# Side-chain requirements for a minibinder against a Ruminococcus glycosyltransferase

The site examined on this glycosyltransferase family 2 protein from Ruminococcus posed a problem of mixed chemistry. Its helices and loops presented aromatic and aliphatic side chains alongside charged residues and exposed backbone, so a binder had to cover nonpolar surface without leaving polar groups short of partners.

Target sequence: MIKAEKSNSLITVIISVYNVENNISHCIESVLKQTYKSLEILIIDDGSTDNSYNICQKYADKDKRIKVIHQTNQGIATVRNAGIKLAKGNYIFWIDSDDYIKENIIEKLYENLIKCDADISICDFIKGSETDYIFPDSNNIAVECFDNKRGLELIYKNDHYSFIMAASWAKLIKKDLYNGLQYPDGKIFEDIYMSHHLINKCKKIVFTNEVMYYYYQWPESILGK

Starting minibinder: MKLREIFRLFLAFVLSRSNLRNFYEFLKEFFNGKGKVDDEEFLKLLDQIEKLFKVLDDDDLDASEIVEESDEFVDDLQEFVDKFDEEE

All structures and effects on binding described here came from computation, and are plausible estimates rather than measurements. Each step applied one or two swaps to the template, the best design up to that point. Positions up to 88 belong to the binder, and all higher numbers to the target.

## The target's helical face

The first step, D59Q, altered a binder loop residue whose backbone hydrogen-bonded to target K149. The swap was predicted to be strongly deleterious, and the binder could no longer be placed reliably. Since glutamine offers the same backbone groups, aspartate probably mattered for shaping the loop or for its negative charge near the lysine.

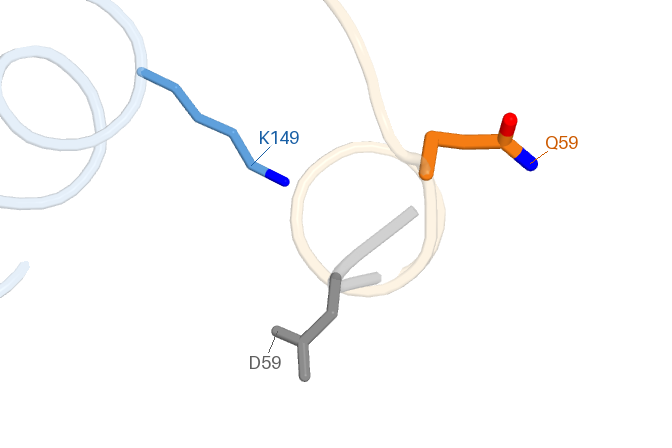
D59Q beside target K149, overlaid on the template's pose, with the old side chain gray, the new one orange and the target blue. In every panel, a dashed line is a polar contact in that particular model; the discussion ignores those that don't recur across predictions.

In binder helix 4, A63Q/I66V changed residues that rested against target K149 and L152, respectively. The pair was predicted to be deleterious and left the binding mode uncertain. Crowding by glutamine or reduced packing by valine could each have been responsible.

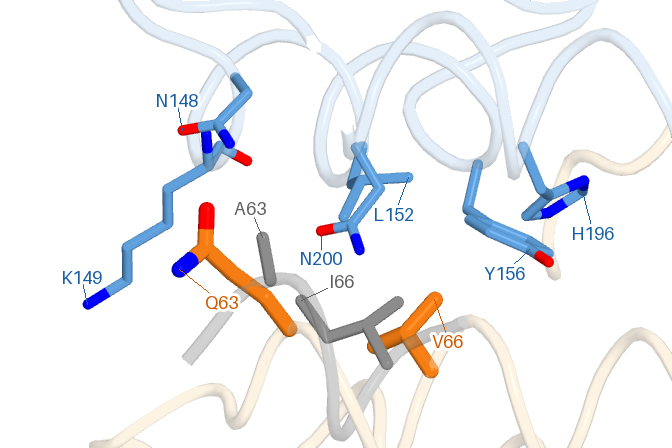
A63Q/I66V among target N148, K149, L152 and their neighbours.

L15D/D71E followed. Binder L15 lay against I155, Y156 and I192, with a backbone hydrogen bond to S162, while D71 touched Y193 and hydrogen-bonded to H197. The prediction was strongly deleterious, with no dependable complex. Burying a carboxylate among nonpolar groups was a likely cost, although D71E may have contributed.

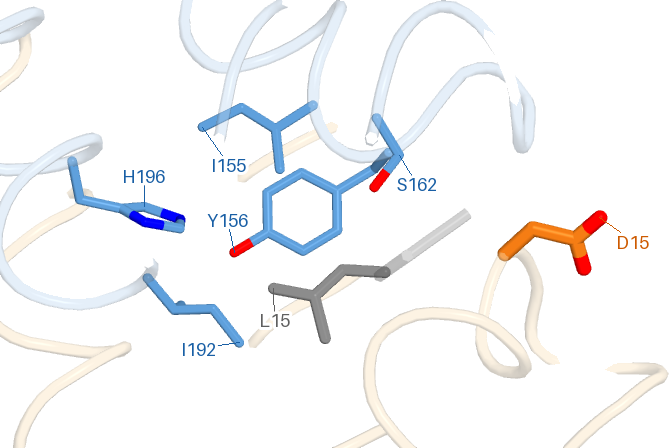
L15D on the template's pose, near target I155, Y156, S162 and I192.

D71K alone then reversed the charge facing target Y193 and H197. It was predicted to be strongly deleterious, and no well-defined arrangement emerged. Lysine is longer than aspartate and cannot accept a hydrogen bond through its charged amine, so it may have been a poor partner for the histidine.

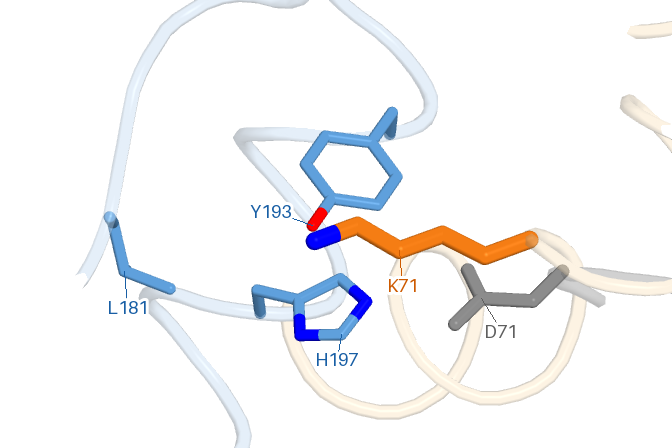
D71K on the template's pose, with target L181, Y193 and H197.

## Target F189 and the centre of the interface

F7V/L11F moved an aromatic ring one turn along binder helix 1, where F7 had only grazed target F189 and L11 had packed against it. The combination was predicted to be beneficial and became the template. Both new residues contacted F189; elsewhere, binder S70 gained a hydrogen bond to Y156 and L15 lost contact with I155. A better fit around F189 was plausible, but neither swap could be credited separately.

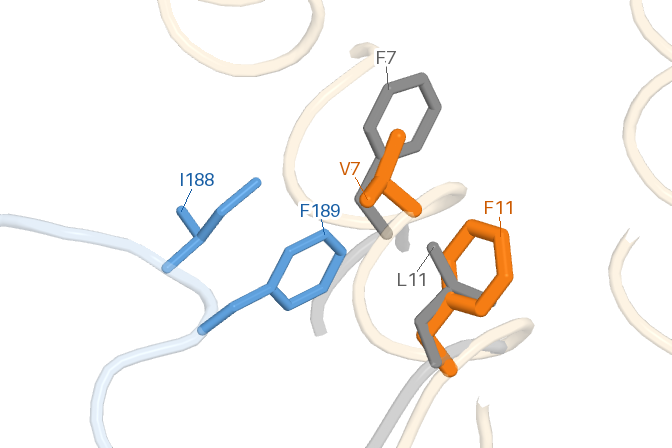
F7V/L11F next to target I188 and F189.

L56F/S70Q enlarged two binder residues: L56 in helix 3, which leaned on target Y156, and S70 in helix 4, which hydrogen-bonded to Y156 and H196. A strongly deleterious effect was predicted. F56 spread across E153, Y156 and K157, and Q70 bonded to the backbone of L152, but binder F13 and V14 lost contacts with F163, D191 and D159. The added bulk may have gained local contacts at the expense of that loop's seating.

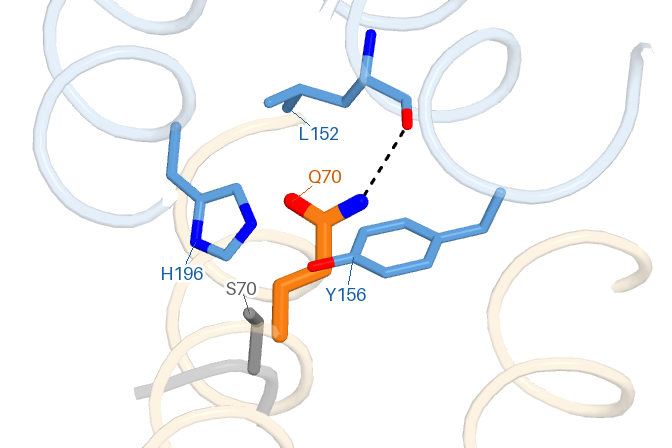
S70Q with target L152, Y156 and H196.

S70F, made alone, exchanged the same serine and its hydrogen bonds for a phenyl ring. This swap was predicted to be beneficial and was carried forward. The ring nestled among target F189, I192, Y193 and H196, while binder F73 and V81 picked up contacts with F189 and I188. The serine had apparently underfilled a largely hydrophobic recess, where burying a ring outweighed the lost bonds.

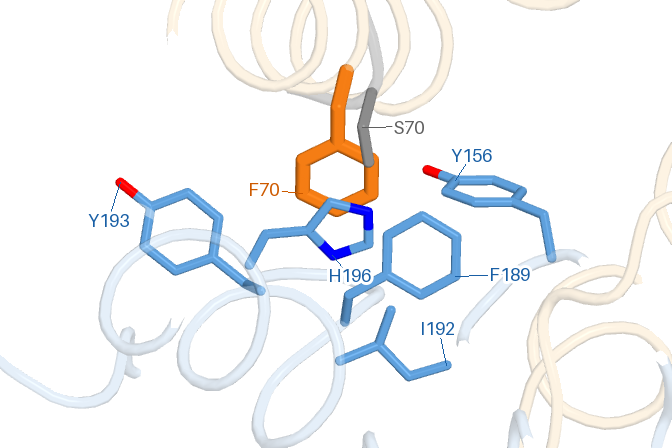
S70F amid target Y156, F189, I192, Y193 and H196.

L20W/L56I combined a swap at binder L20, which by then had no consistent target contact, with another at L56, beside Y156. The predicted effect was deleterious. W20 found no stable partner and I56 still met Y156, but binder R17 lost its packing and its backbone hydrogen bond with that tyrosine. Either the bulky indole or the β-branched isoleucine might have shifted the binder's helices.

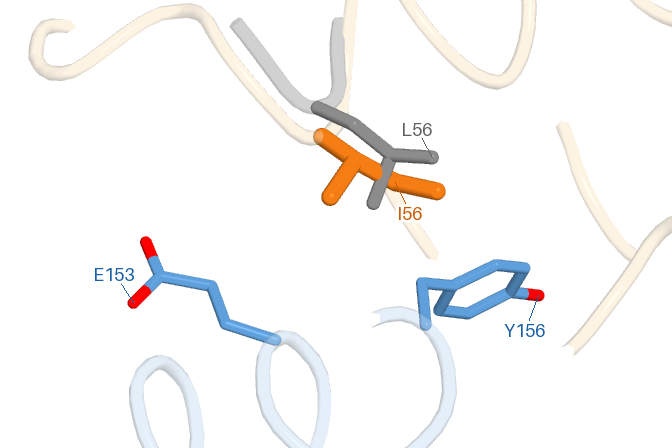
L56I beside target E153 and Y156.

## The target's I188 loop and the surface around I192

Q78L removed the amide from a binder residue that touched target I188 and hydrogen-bonded to its backbone. The swap was predicted to be strongly deleterious, leaving the binder without a credible placement. Leucine's side chain cannot form hydrogen bonds, which suggested that this polar link helped to anchor helix 4.

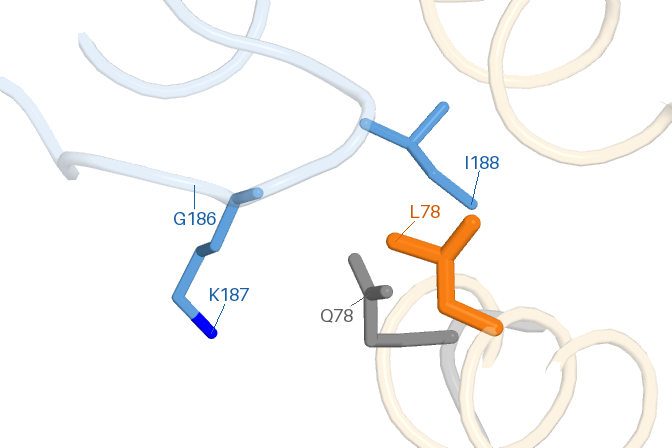
Q78L on the template's pose, alongside target G186, K187 and I188.

L15Q/F70L changed two binder residues that converged on target I192, with L15 also contacting Y156 and F70 lying among F189, Y193 and H196. Together they were predicted to be strongly deleterious. The binder shifted: Q15 only skimmed the surface, L70 met L152, Y156 and H196, and binder F13, V14 and S16 lost contacts. Weakening two hydrophobic anchors at once probably allowed the movement.

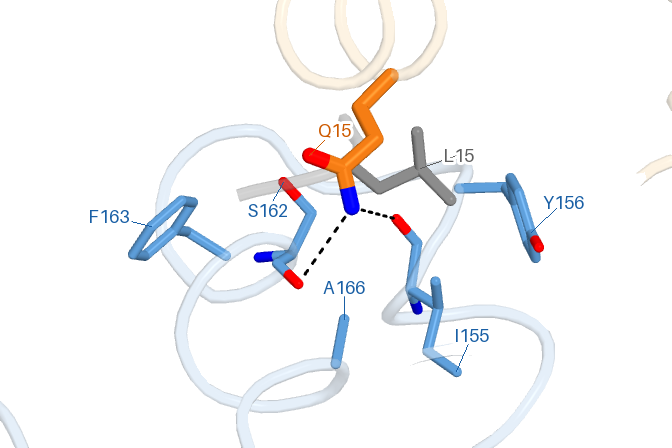
L15Q near target Y156, S162 and F163, with the old binder superimposed on the new pose.

Q78N shortened the side chain at the backbone of target I188 by one methylene. Predicted to be beneficial, it entered the template. N78 kept the hydrogen bond and packed against K187, and binder R4 gained contacts with G186 and I188, although binder D75 lost a salt bridge to K187. Read alongside Q78L, this suggested that the amide mattered and that a shorter reach seated the target loop better.

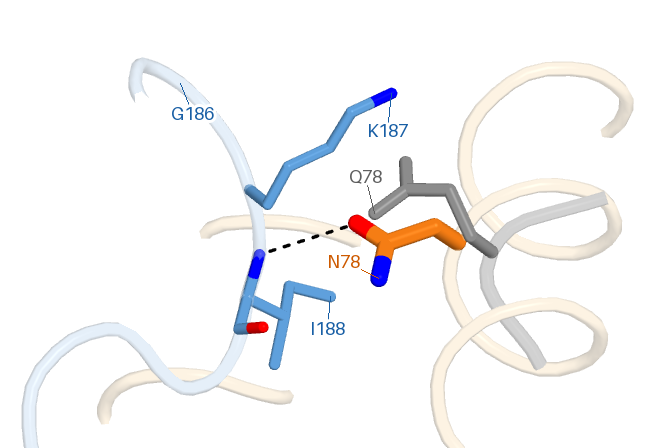
Q78N alongside target G186, K187 and I188.

F70H placed a smaller, more polar ring where phenylalanine contacted target I192, Y193 and H196. The prediction was strongly deleterious. Histidine retained I192 and H196 but no longer reached Y193, so the recess appeared to call for hydrophobic bulk and not simply an aromatic ring.

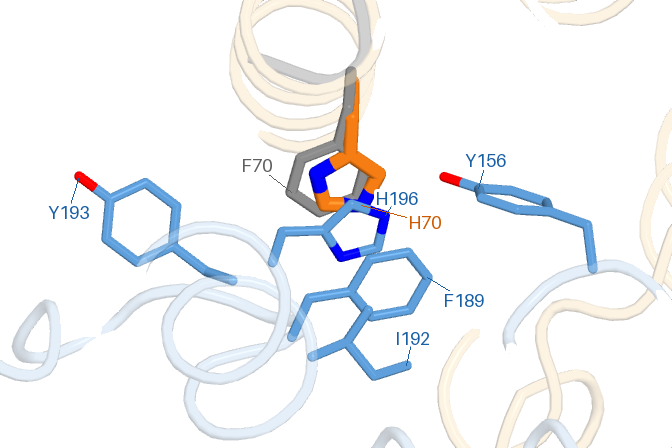
F70H amid target F189, I192, Y193 and H196.

## The target's N148 rim and the binder's N-terminal segment

A63V added two methyl groups to a binder residue lying against target N148 and K149. It was predicted to be deleterious. Valine additionally reached L152 and N200, but binder S64 lost its hydrogen bond to N200, and I66 and V67 lost some packing. Consistent with the earlier step containing A63Q, a larger residue here may have propped helix 4 away from the target.

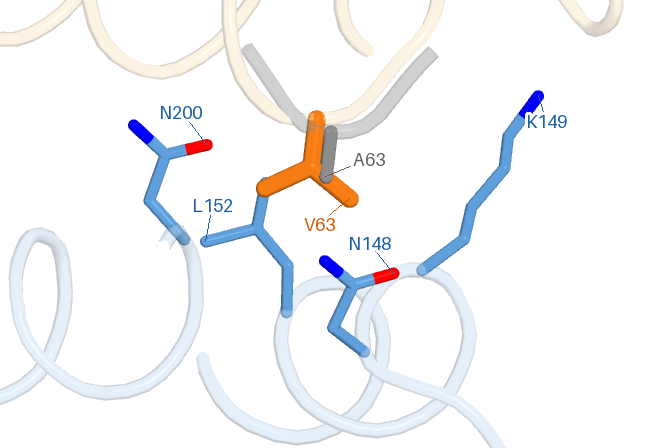
A63V with target N148, K149, L152 and N200.

A12E introduced a charge at a binder loop position that only brushed target F163. The predicted effect was neutral, and the template kept its alanine. Glutamate formed a hydrogen bond to Y215, perhaps gaining no more than it gave up in hydration and flexibility.

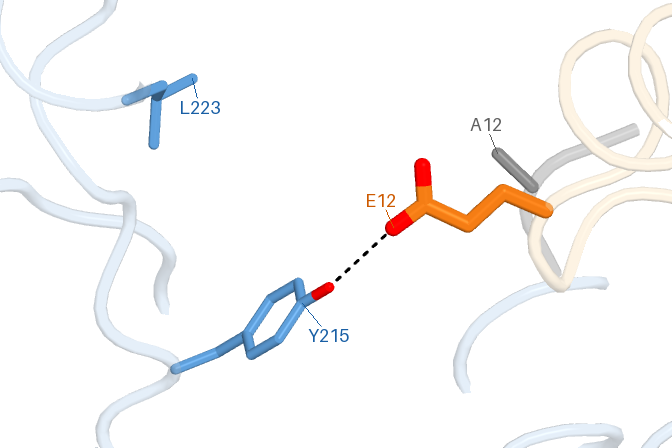
A12E near target Y215 and L223.

L15A trimmed the binder leucine that lay against target Y156 and I192. This truncation was predicted to be deleterious. Alanine preserved the backbone bond to S162 and the contact with I192, but lost Y156. The penalty was milder than in the steps containing L15D or L15Q, as might be expected at a nonpolar site, though each of those included a second swap.

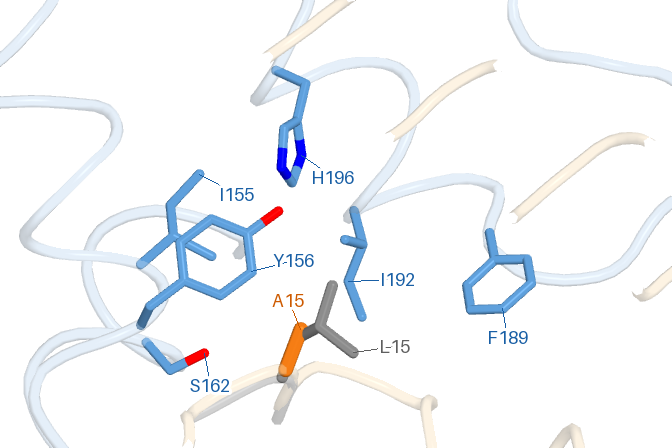
L15A among target Y156, S162, I192 and their neighbours.

R4H replaced an arginine in binder helix 1 that rested on target I188 and hydrogen-bonded to the backbone of G186. A deleterious effect was predicted. Histidine still touched I188 but lost the hydrogen bond, presumably because it was too short to reach.

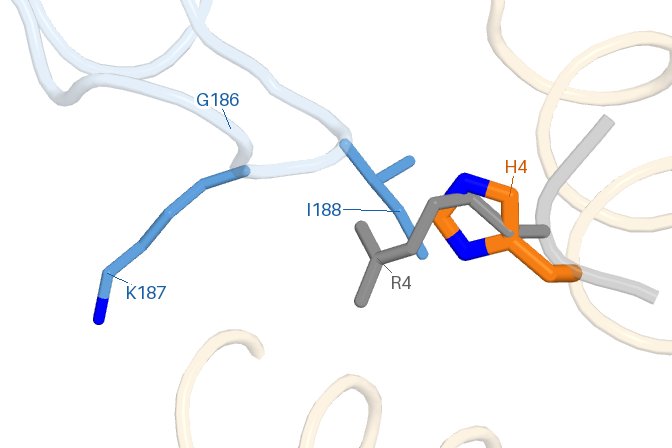
R4H beside target G186, K187 and I188.

## The interface as a whole

The best design carried F7V/L11F/S70F/Q78N. Together these swaps were predicted to be strongly beneficial relative to the start, and the interface was modelled with confidence.

Final sequence: MKLREIVRLFFAFVLSRSNLRNFYEFLKEFFNGKGKVDDEEFLKLLDQIEKLFKVLDDDDLDASEIVEEFDEFVDDLNEFVDKFDEEE

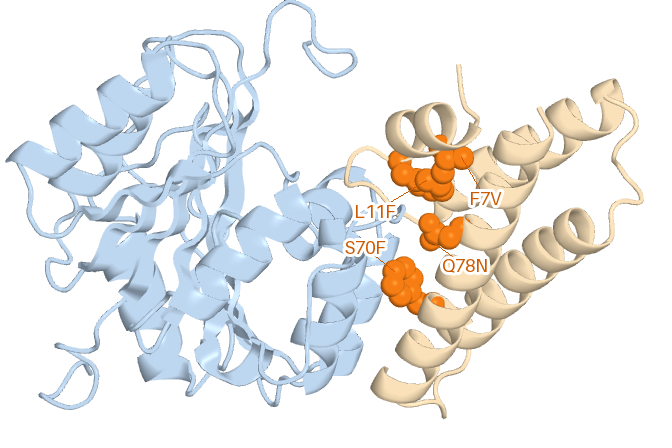
The final complex, with the target pale blue, the binder pale orange and the side chains of F7V/L11F/S70F/Q78N as orange spheres.

The predictions favored a hydrophobic centre, with binder F70 against target I192, Y193 and H196, L15 against Y156 and I192, and the V7/F11 pair over I188 and F189. Around it they favored polar residues of suitable length: a short amide at 78 for the backbone of I188, arginine at 4 for that of G186, and aspartates at 59 and 71, near K149 and H197. Position 63 was best left small, whereas 12 tolerated a charge.

They disfavored a shortened or, less certainly, polar side chain at 15, a polar ring at 70, charge reversal at 71 and loss of the amide at 78. Larger side chains that gained contacts while costing other binder residues theirs were also best avoided.